A binder for this OmpA family protein from Elioraea has to pair with a surface rich in arginine, whose long side chains offer both charged tips and aliphatic stems. Between them lie small nonpolar patches and exposed strand edges, so charge, packing and backbone hydrogen bonding all have to be reconciled. Every structure here is computed, and every gain, loss or tie is an estimate from calculation, not a measurement.

The target sequence is MAEPGRDAALGGGGSPRRRTRPARSEEFAMRRILLAMVLAAATAAEPASAQPACAGVVPGDPGYRQFSVFFAVGSAALTGEARATIRRAASEIKAQFKTQVCLIGRASPTGAREMNERLAASRIRAVADALADQGVQRGIIGTLVQGAAFGMRRDRAENPEDRSVMIMFPR

The starting 68-residue minibinder is MRYELFYMLADKDDDDFVLDKDWDEQDTVYEVDDDGELEKAEKEYKAEVQKKYPDKRILVVALEVDDQ

Modelled complex:
């Protein structure tokens, strides 16, 4: 059955159905055939997806291309300008065969800390999804939400990136 | 309303949340009728993730998904 089996499992009412698409691990059906698919062993050797692609990446580093995606206060919605920026970044990523892309979002240190962290994470996911919609492979995209410690000392530049997600990849 | 839940991880003494190494393979979608059901789903999801990473701080985020 396709992953999105019958919606009846969702229930929609009374109790929240945690019906995820078990498609991946449920590739169980695949497991029954898995035996012949010892291939999994051959592929399992590639663990490095999502490595710390953002480790050591600093906004403004001249060794990196940087695109800044801006958001309105309190919003993770992509504006038309944001989408245009993402399209340009995706075009370069694909044309230059980049294998690692880092998305950095900042959580404001003021106000409700957890809410600000969730907002930054939401913005990052919106950008990641939009890059993927433009053909960037999800497996090369790493993400980082910089918490309150980062925001309290502002990096050396007094830029207005408190409401932005930076798309960075090596030149 | 439909929401996709995902998580990020941080060490106990670290303010930065880092890449969820499996973020691109997560496909956890919940259909809920109100904010109370969403909160319950987030709590349950966080508990599951916490079992996988007992020593990490977990940030769970819900993204509303357009069902087009």
């Amino acid at each position: 059955m396709a992953e999105p089996g019958r919606d009846a499992a969702l229930g929609g009412g009374g109790s929240p159905r945690r019906r995820t698409r078990p498609a991946r691990s449920e590739e169980f059906a695949m497991r029954r055939i898995l035996l012949a698919m010892v291939l999994a062993a051959a592929t399992a050797a590639e663990p490095a997806s999502a490595q710390p692609a953002c480790a050591g990446v600093v906004p403004g580093d001249p060794g990196y291309r940087q695109f800044s995606v801006f958001f309105a206060v309190g919003s993770a919605a992509l504006t038309g300008e944001a989408r245009a920026t993402i399209r340009r970044a995706a075009s370069e990523i694909k044309a230059q065969f980049k294998t690692q892309v880092c998305l950095i979002g900042r959580a404001s240190p003021t106000g409700a800390r957890e809410m600000n962290e969730r907002l930054a994470a939401s913005r990052i996911r919106a950008v990641a999804d939009a890059l993927a919609d433009q053909g960037v492979q999800r497996g090369i995209i790493g993400t980082l939400v910089q918490g309150a410690a980062f925001g309290m000392r502002r990096d050396r530049a007094e830029n207005p990136e408190d409401r932005s997600v930076m798309i960075m990849f090596p030149r | 309303m439909r929401y996709e839940l995902f998580y990020m991880l941080a060490d106990k003494d670290d303010d930065d949340f880092v890449l969820d190494k499996d973020w691109d393979e997560q496909d956890t979608v919940y259909e809920v009728d109100d904010d109370g059901e969403l909160e319950k789903a987030e709590k349950e999801y966080k508990a599951e993730v916490q079992k996988k990473y007992p020593d990490k701080r977990i940030l769970v985020v819900a993204l509303e998904v357009d069902d087009q």

The binder lays its first and fourth strands against the target helix bearing Glu117, Ala121 and Arg125, while its second strand pairs with the target strand at Val145. Each variant is compared with the reference, the best design so far, and substitutions always refer to the binder.

F17L alters the second strand, where Phe17 rests against target Glu117 and shares a backbone hydrogen bond with target Val145. The variant is predicted to bind more tightly and becomes the reference. Leu17 keeps both contacts and adds side-chain packing on Val145, probably because it fits between helix and strand better than a flat ring. The pose shifts, and binder Arg57 gains a salt bridge to Glu117.

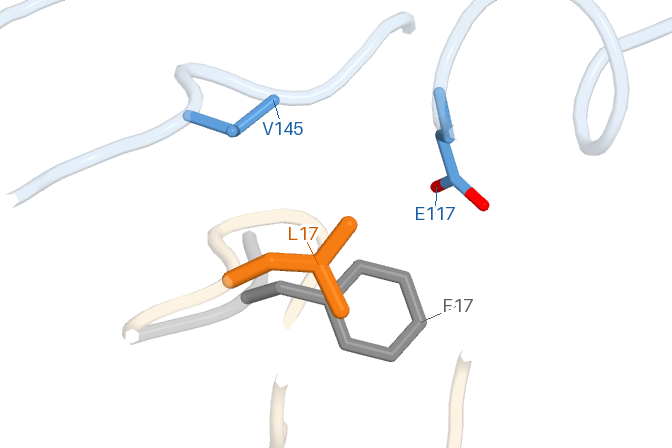
F17L beside target Glu117 and Val145, with the old side chain gray, the new one orange and target residues blue. Each close-up shows one of several predicted models, with close polar atoms joined by dashes; the discussion ignores those that don't recur across predictions.

D14T/W23V/K46H/R57Q changes two residues without steady contacts and two with them: Trp23 lies across target Arg125, Ala128, Arg138 and Ile141, and Arg57 pairs with target Glu117. The modelled interface deteriorates sharply, leaving no reliable pose. Valine cannot span what an indole covers and glutamine cannot form a salt bridge, so either loss could be responsible.

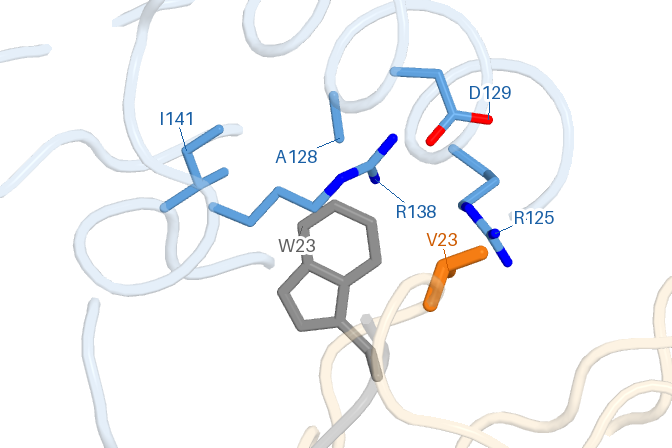
W23V laid onto the earlier pose, near target Arg125, Ala128, Arg138 and Ile141.

In E4Q/V60R, the residues replaced are Glu4, salt-bridged to target Arg125, and Val60, which grazes target Arg118. The calculation strongly disfavors the pair and cannot place the binder with confidence. Removing an acid and adding a base plausibly both work against binding to this arginine-rich helix.

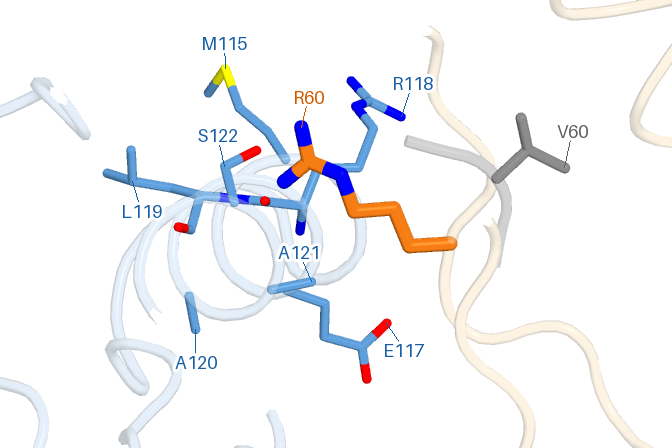
V60R laid onto the earlier pose, near target Glu117, Arg118 and Ala121.

V60E/A62L puts the opposite charge beside target Arg118 and enlarges Ala62, which has no steady contact. This is expected to be a much weaker binder, again without a dependable pose. Charge repulsion cannot explain both results at position 60. Valine may be needed to support the fourth strand, although neither variant changes it alone.

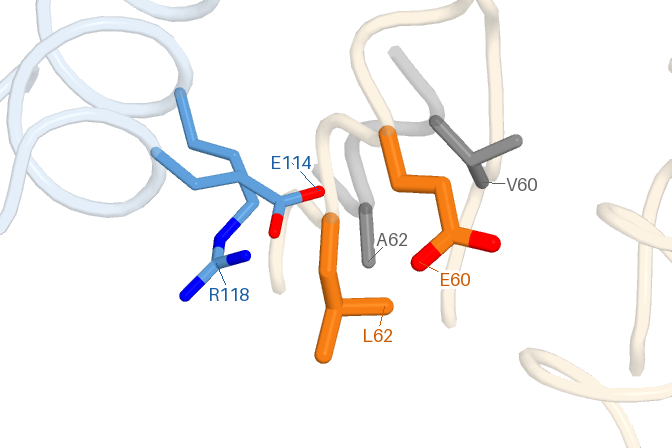
V60E/A62L laid onto the earlier pose, near target Glu114 and Arg118.

R2Y/D13G replaces a first-strand arginine and a loop aspartate, neither in regular contact with the target. It outperforms the reference in silico, and both substitutions are carried forward. The pose shifts, but neither new residue makes a steady contact, so the contacts leave the gain unexplained.

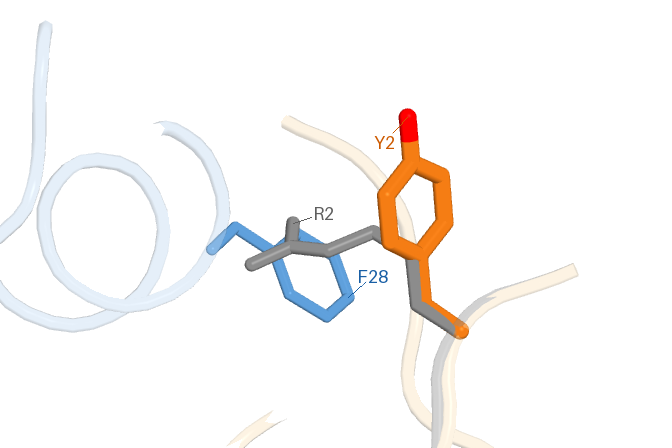
R2Y near target Phe28, with the old binder laid onto the new pose.

E37Q neutralizes a helix glutamate that has no lasting hold on the target. Predicted binding is essentially unchanged, and the reference stands. Gln37 hydrogen-bonds to the backbone of target Gly14 and packs against Gly14 and Pro16, with binder Tyr30 also reaching Pro16. Extra contacts on this loop seem to be worth little on their own.

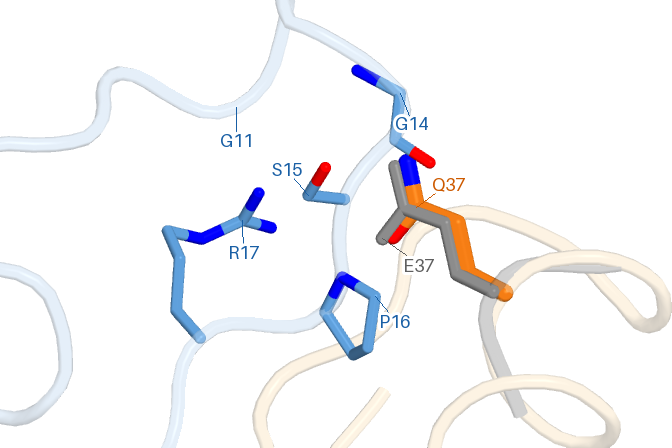
E37Q near target Gly14 and Pro16, with the old binder laid onto the new pose.

F6I/K21R changes Phe6, which covers target Ala121 and Arg125, and Lys21, which only brushes target Ala48. The variant is predicted to bind more weakly. Ile6 hardly reaches Arg125, Arg21 finds no partner, and binder Leu19 loses its packing and backbone hydrogen bond at target Thr143. A short, β-branched side chain may lack the reach needed at position 6.

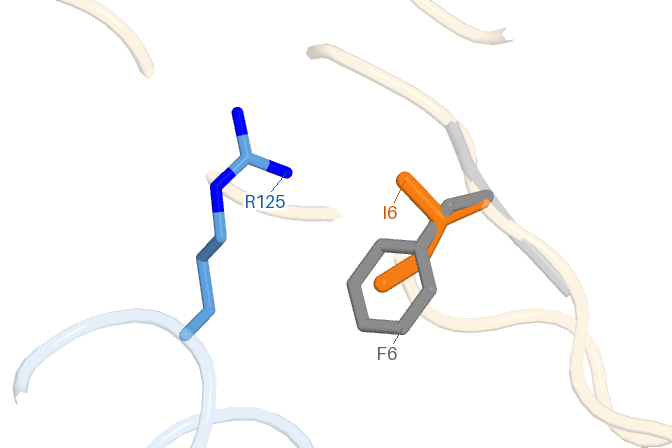
F6I near target Arg125, with the old binder laid onto the new pose.

With L17M/K21Q, the leucine against target Glu117 and Val145 is exchanged along with the same peripheral lysine. The modelled interface deteriorates. Met17 retains Glu117 but loses both the packing and the backbone hydrogen bond at Val145, while Gln21 makes no steady contact. Loosened strand pairing is a likely cause.

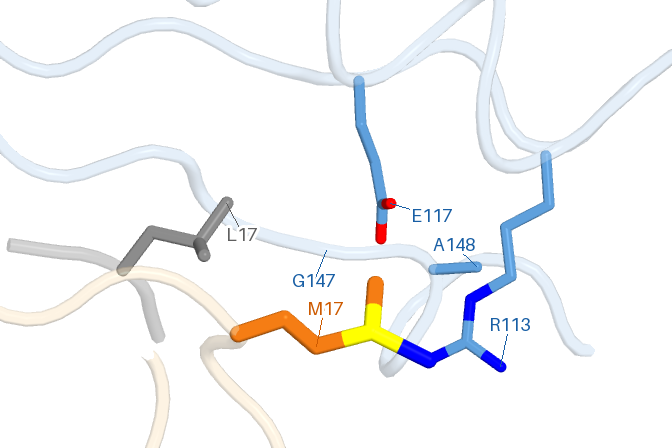
L17M near target Arg113 and Glu117, with the old binder laid onto the new pose.

L17Y/V18H/E25Y/Y53V alters Leu17 again, together with Val18, which sits on target Leu144, and two residues that lack stable contacts. It underperforms in silico. Tyr25 gains packing and backbone contacts at target Arg31 and Arg32, and His18 moves to target Ala50 and Gln51. However, Tyr17 keeps the backbone bond to Val145 without packing on it, and binder Arg57 loses its salt bridge. The outlying gains apparently fail to repay the central losses.

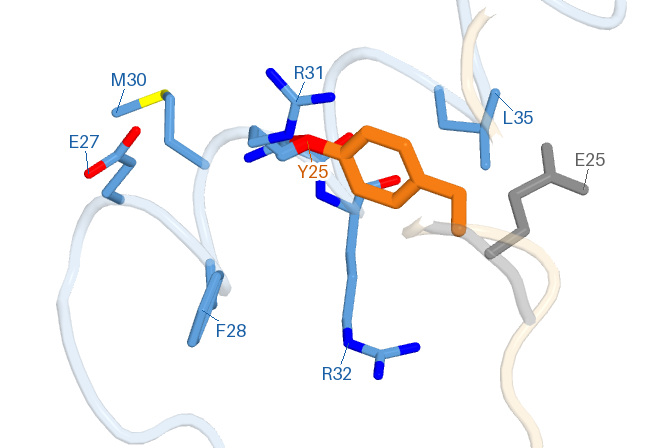
E25Y near target Arg31, Arg32 and Leu35, with the old binder laid onto the new pose.

R57K keeps the positive charge of a residue that pairs with target Glu117 while lying close to target Arg113. This single substitution is disfavored by the calculation. Lys57 makes no steady contact and the pose shifts, suggesting that the salt bridge depends on arginine's reach and forked guanidinium group.

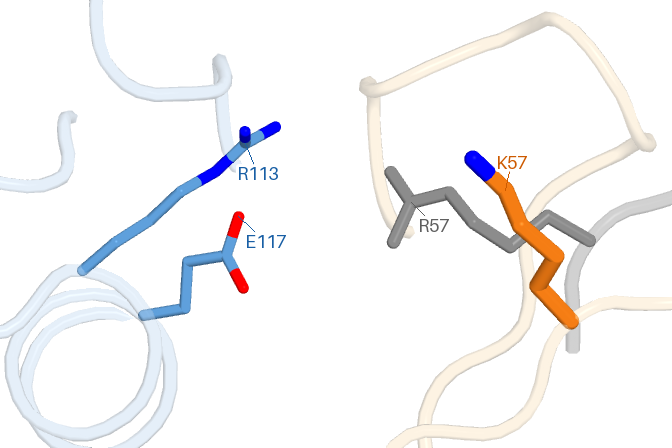
R57K beside target Arg113 and Glu117.

M8I/D66E changes Met8, which touches both target Ala121 and Val145, and a loop aspartate with no steady partner. A weaker binder is expected. Ile8 holds Ala121 but gives up Val145, and Glu66 adds no contact. Methionine's length probably lets it bridge the target's helix and strand.

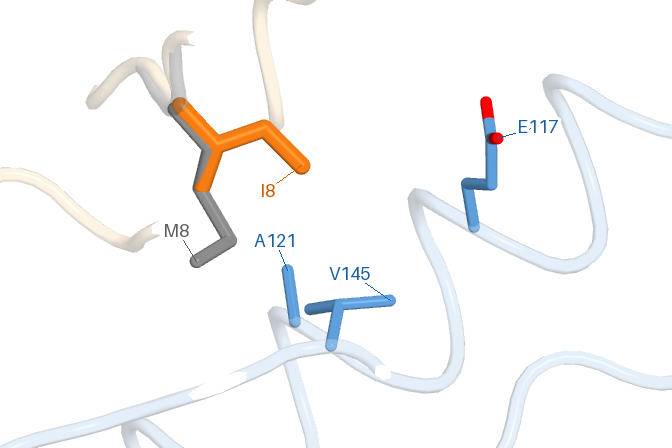
M8I near target Ala121 and Val145, with the old binder laid onto the new pose.

D16N/L19M/E37Q/A62S involves Asp16, which contacts target Leu144 and the Gly147 backbone, and Leu19, which packs and hydrogen-bonds at target Thr143. Glu37 and Ala62 have no steady contacts. The modelled interface improves, making this the reference. Asn16 preserves the aspartate's contacts, Met19 holds Thr143 while extending to target Arg125, Gln37 again meets target Gly14 and Pro16, and Ser62 stays unengaged. Since E37Q alone is neutral, the longer reach of Met19 is an attractive explanation, though it is not tested separately.

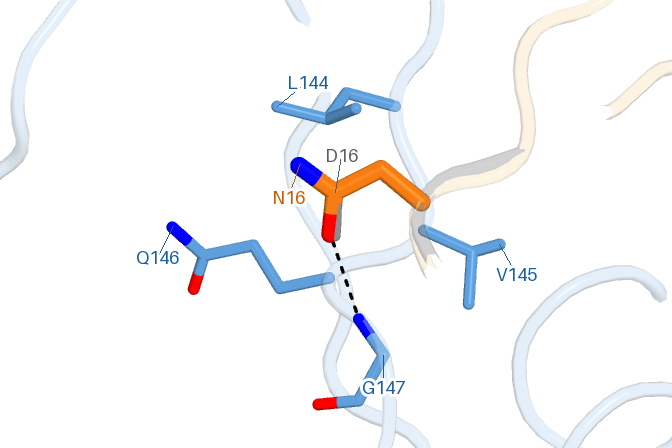
D16N near target Leu144 and Gly147, with the old binder laid onto the new pose.

D20P/D24P/T28V/E31D spans a loop and the third strand. Asp20 has no steady contact, Asp24 leans on target Arg138, Thr28 packs and hydrogen-bonds with target Arg18, and Glu31 forms salt bridges to target Arg17 and Arg19. The combination is favored by the calculation and is kept. Pro24 and Val28 preserve the packing, Asp31 retains only Arg17, and binder Asp27 gains a salt bridge to target Arg125. The prolines may stiffen the loop around binder Trp23, offsetting the lost polar contacts, but the credit cannot be divided.

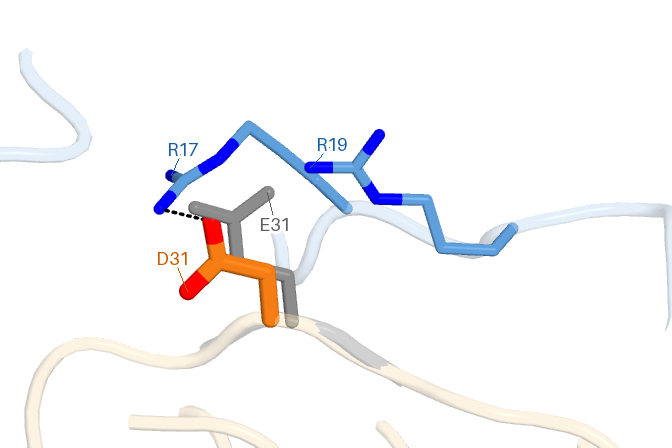
E31D beside target Arg17 and Arg19.

F6M puts a flexible chain in place of the ring on target Ala121 and Arg125. The calculation finds little difference, so Phe6 stays. Met6 packs on Arg125 alone, binder Met19 loses that arginine, and binder Glu4 and Pro24 pick up target Arg21. Aromaticity thus appears dispensable here if the side chain still covers Arg125.

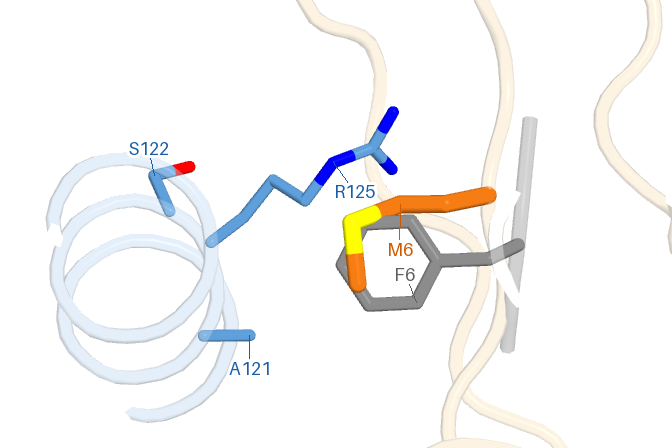
F6M beside target Ala121, Ser122 and Arg125.

N16Y/V18S changes the neighbors of Leu17: Asn16 rests on target Leu144, and Val18 lightly touches target Thr143 and Leu144. The variant is predicted to bind far more weakly, and no credible pose emerges. Tyrosine's bulk or serine's lower strand propensity could disturb the pairing with the target strand.

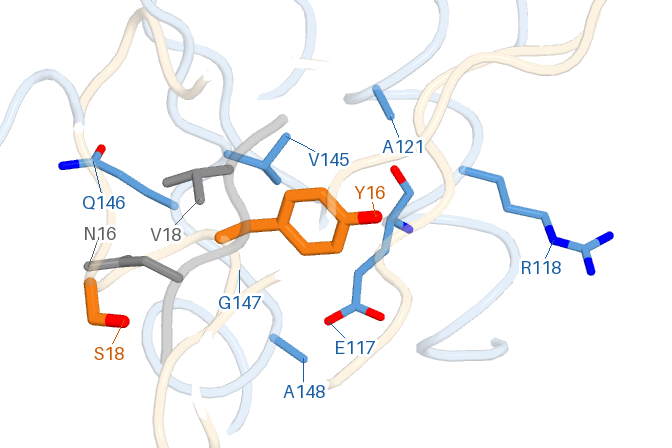
N16Y/V18S laid onto the earlier pose, near target Val145, Gln146 and Gly147.

M8Y/D66T places a ring where methionine spans target Ala121 and Val145, and again changes the unengaged Asp66. It underperforms the reference in silico. Tyr8 keeps both contacts and adds packing and a hydrogen bond at target Thr143, while Thr66 stays unengaged. But binder Phe6 loses Ala121, and binder Met19 loses target Arg125 and its backbone bond to Thr143. The ring seems to gain its contacts by crowding its neighbors.

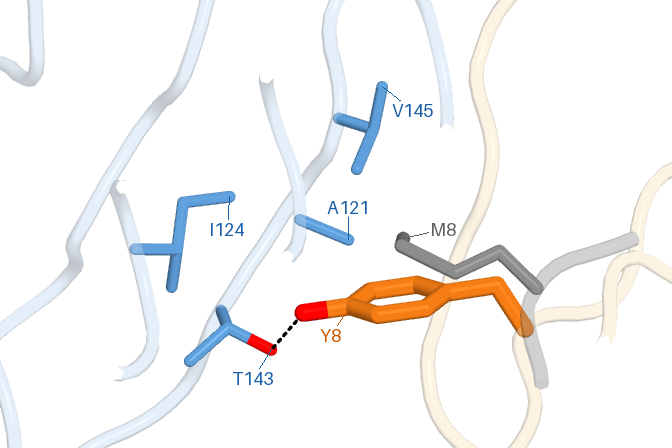
M8Y beside target Ala121, Thr143 and Val145.

L17S/V28T/D31E/L63I touches several parts of the interface: Leu17 on target Glu117 and Val145, Val28 on target Arg18, Asp31 on target Arg17, and Leu63 on target Ser122. The calculation disfavors it heavily. The binder adopts a different pose, with Ile63 on Glu117 and Val145 and the other three positions largely disengaged. Thr28 and Glu31 are accommodated in earlier references, so losing the nonpolar side chain at 17 is the leading suspect, though L63I may contribute.

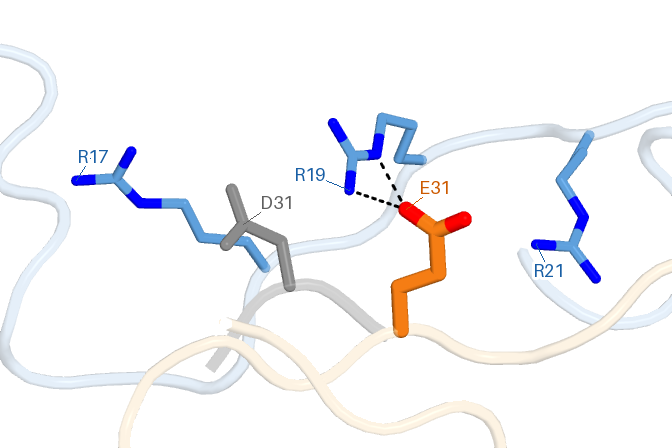
D31E near target Arg17, Arg19 and Arg21, with the old binder laid onto the new pose.

The best design overall combines F17L, R2Y/D13G, D16N/L19M/E37Q/A62S and D20P/D24P/T28V/E31D. It has a confidently modelled interface and is predicted to bind far more tightly than the starting design.

Its sequence is MYYELFYMLADKGDDNLVMPKDWPEQDVVYDVDDDGQLEKAEKEYKAEVQKKYPDKRILVVSLEVDDQ

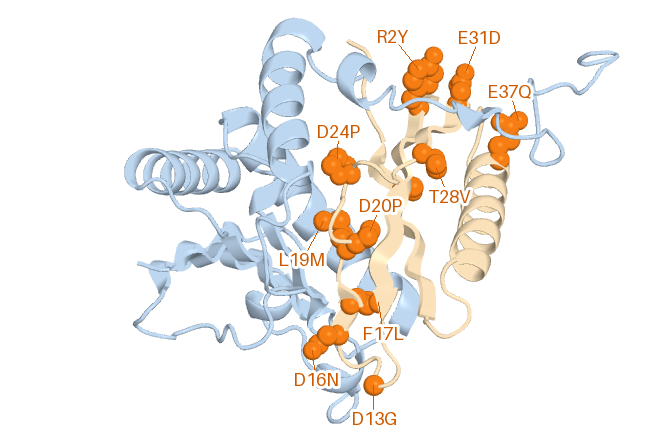
The final complex, with the target pale blue, the binder pale orange and side chains that differ from the start as orange spheres.

The predictions favor a closely fitted nonpolar center between the target's helix and its Thr143–Val145 strand. Binder position 17 does best with leucine, which packs on Val145 while the backbones pair. Methionine suits position 8, and position 6 accepts phenylalanine or methionine against target Arg125. The best design also has Met19 bridging target Thr143 and Arg125, and Trp23 covering the patch around target Ile141.

Around that center, the calculations prefer arginine to lysine at binder position 57, opposite target Glu117. Binder acids meet target arginines, with Glu4 and Asp27 at Arg125 and Asp31 at Arg17, where the binder's third strand pairs with the target backbone. On the evidence of combined substitutions, it is prudent to avoid shrinking Trp23, charging position 60, putting isoleucine at 6 or 8, placing tyrosine at 8, 16 or 17, or making 17 and 18 polar. Added contacts at the rim bring little predicted benefit by themselves, and are a poor trade for the central packing and backbone hydrogen bonds.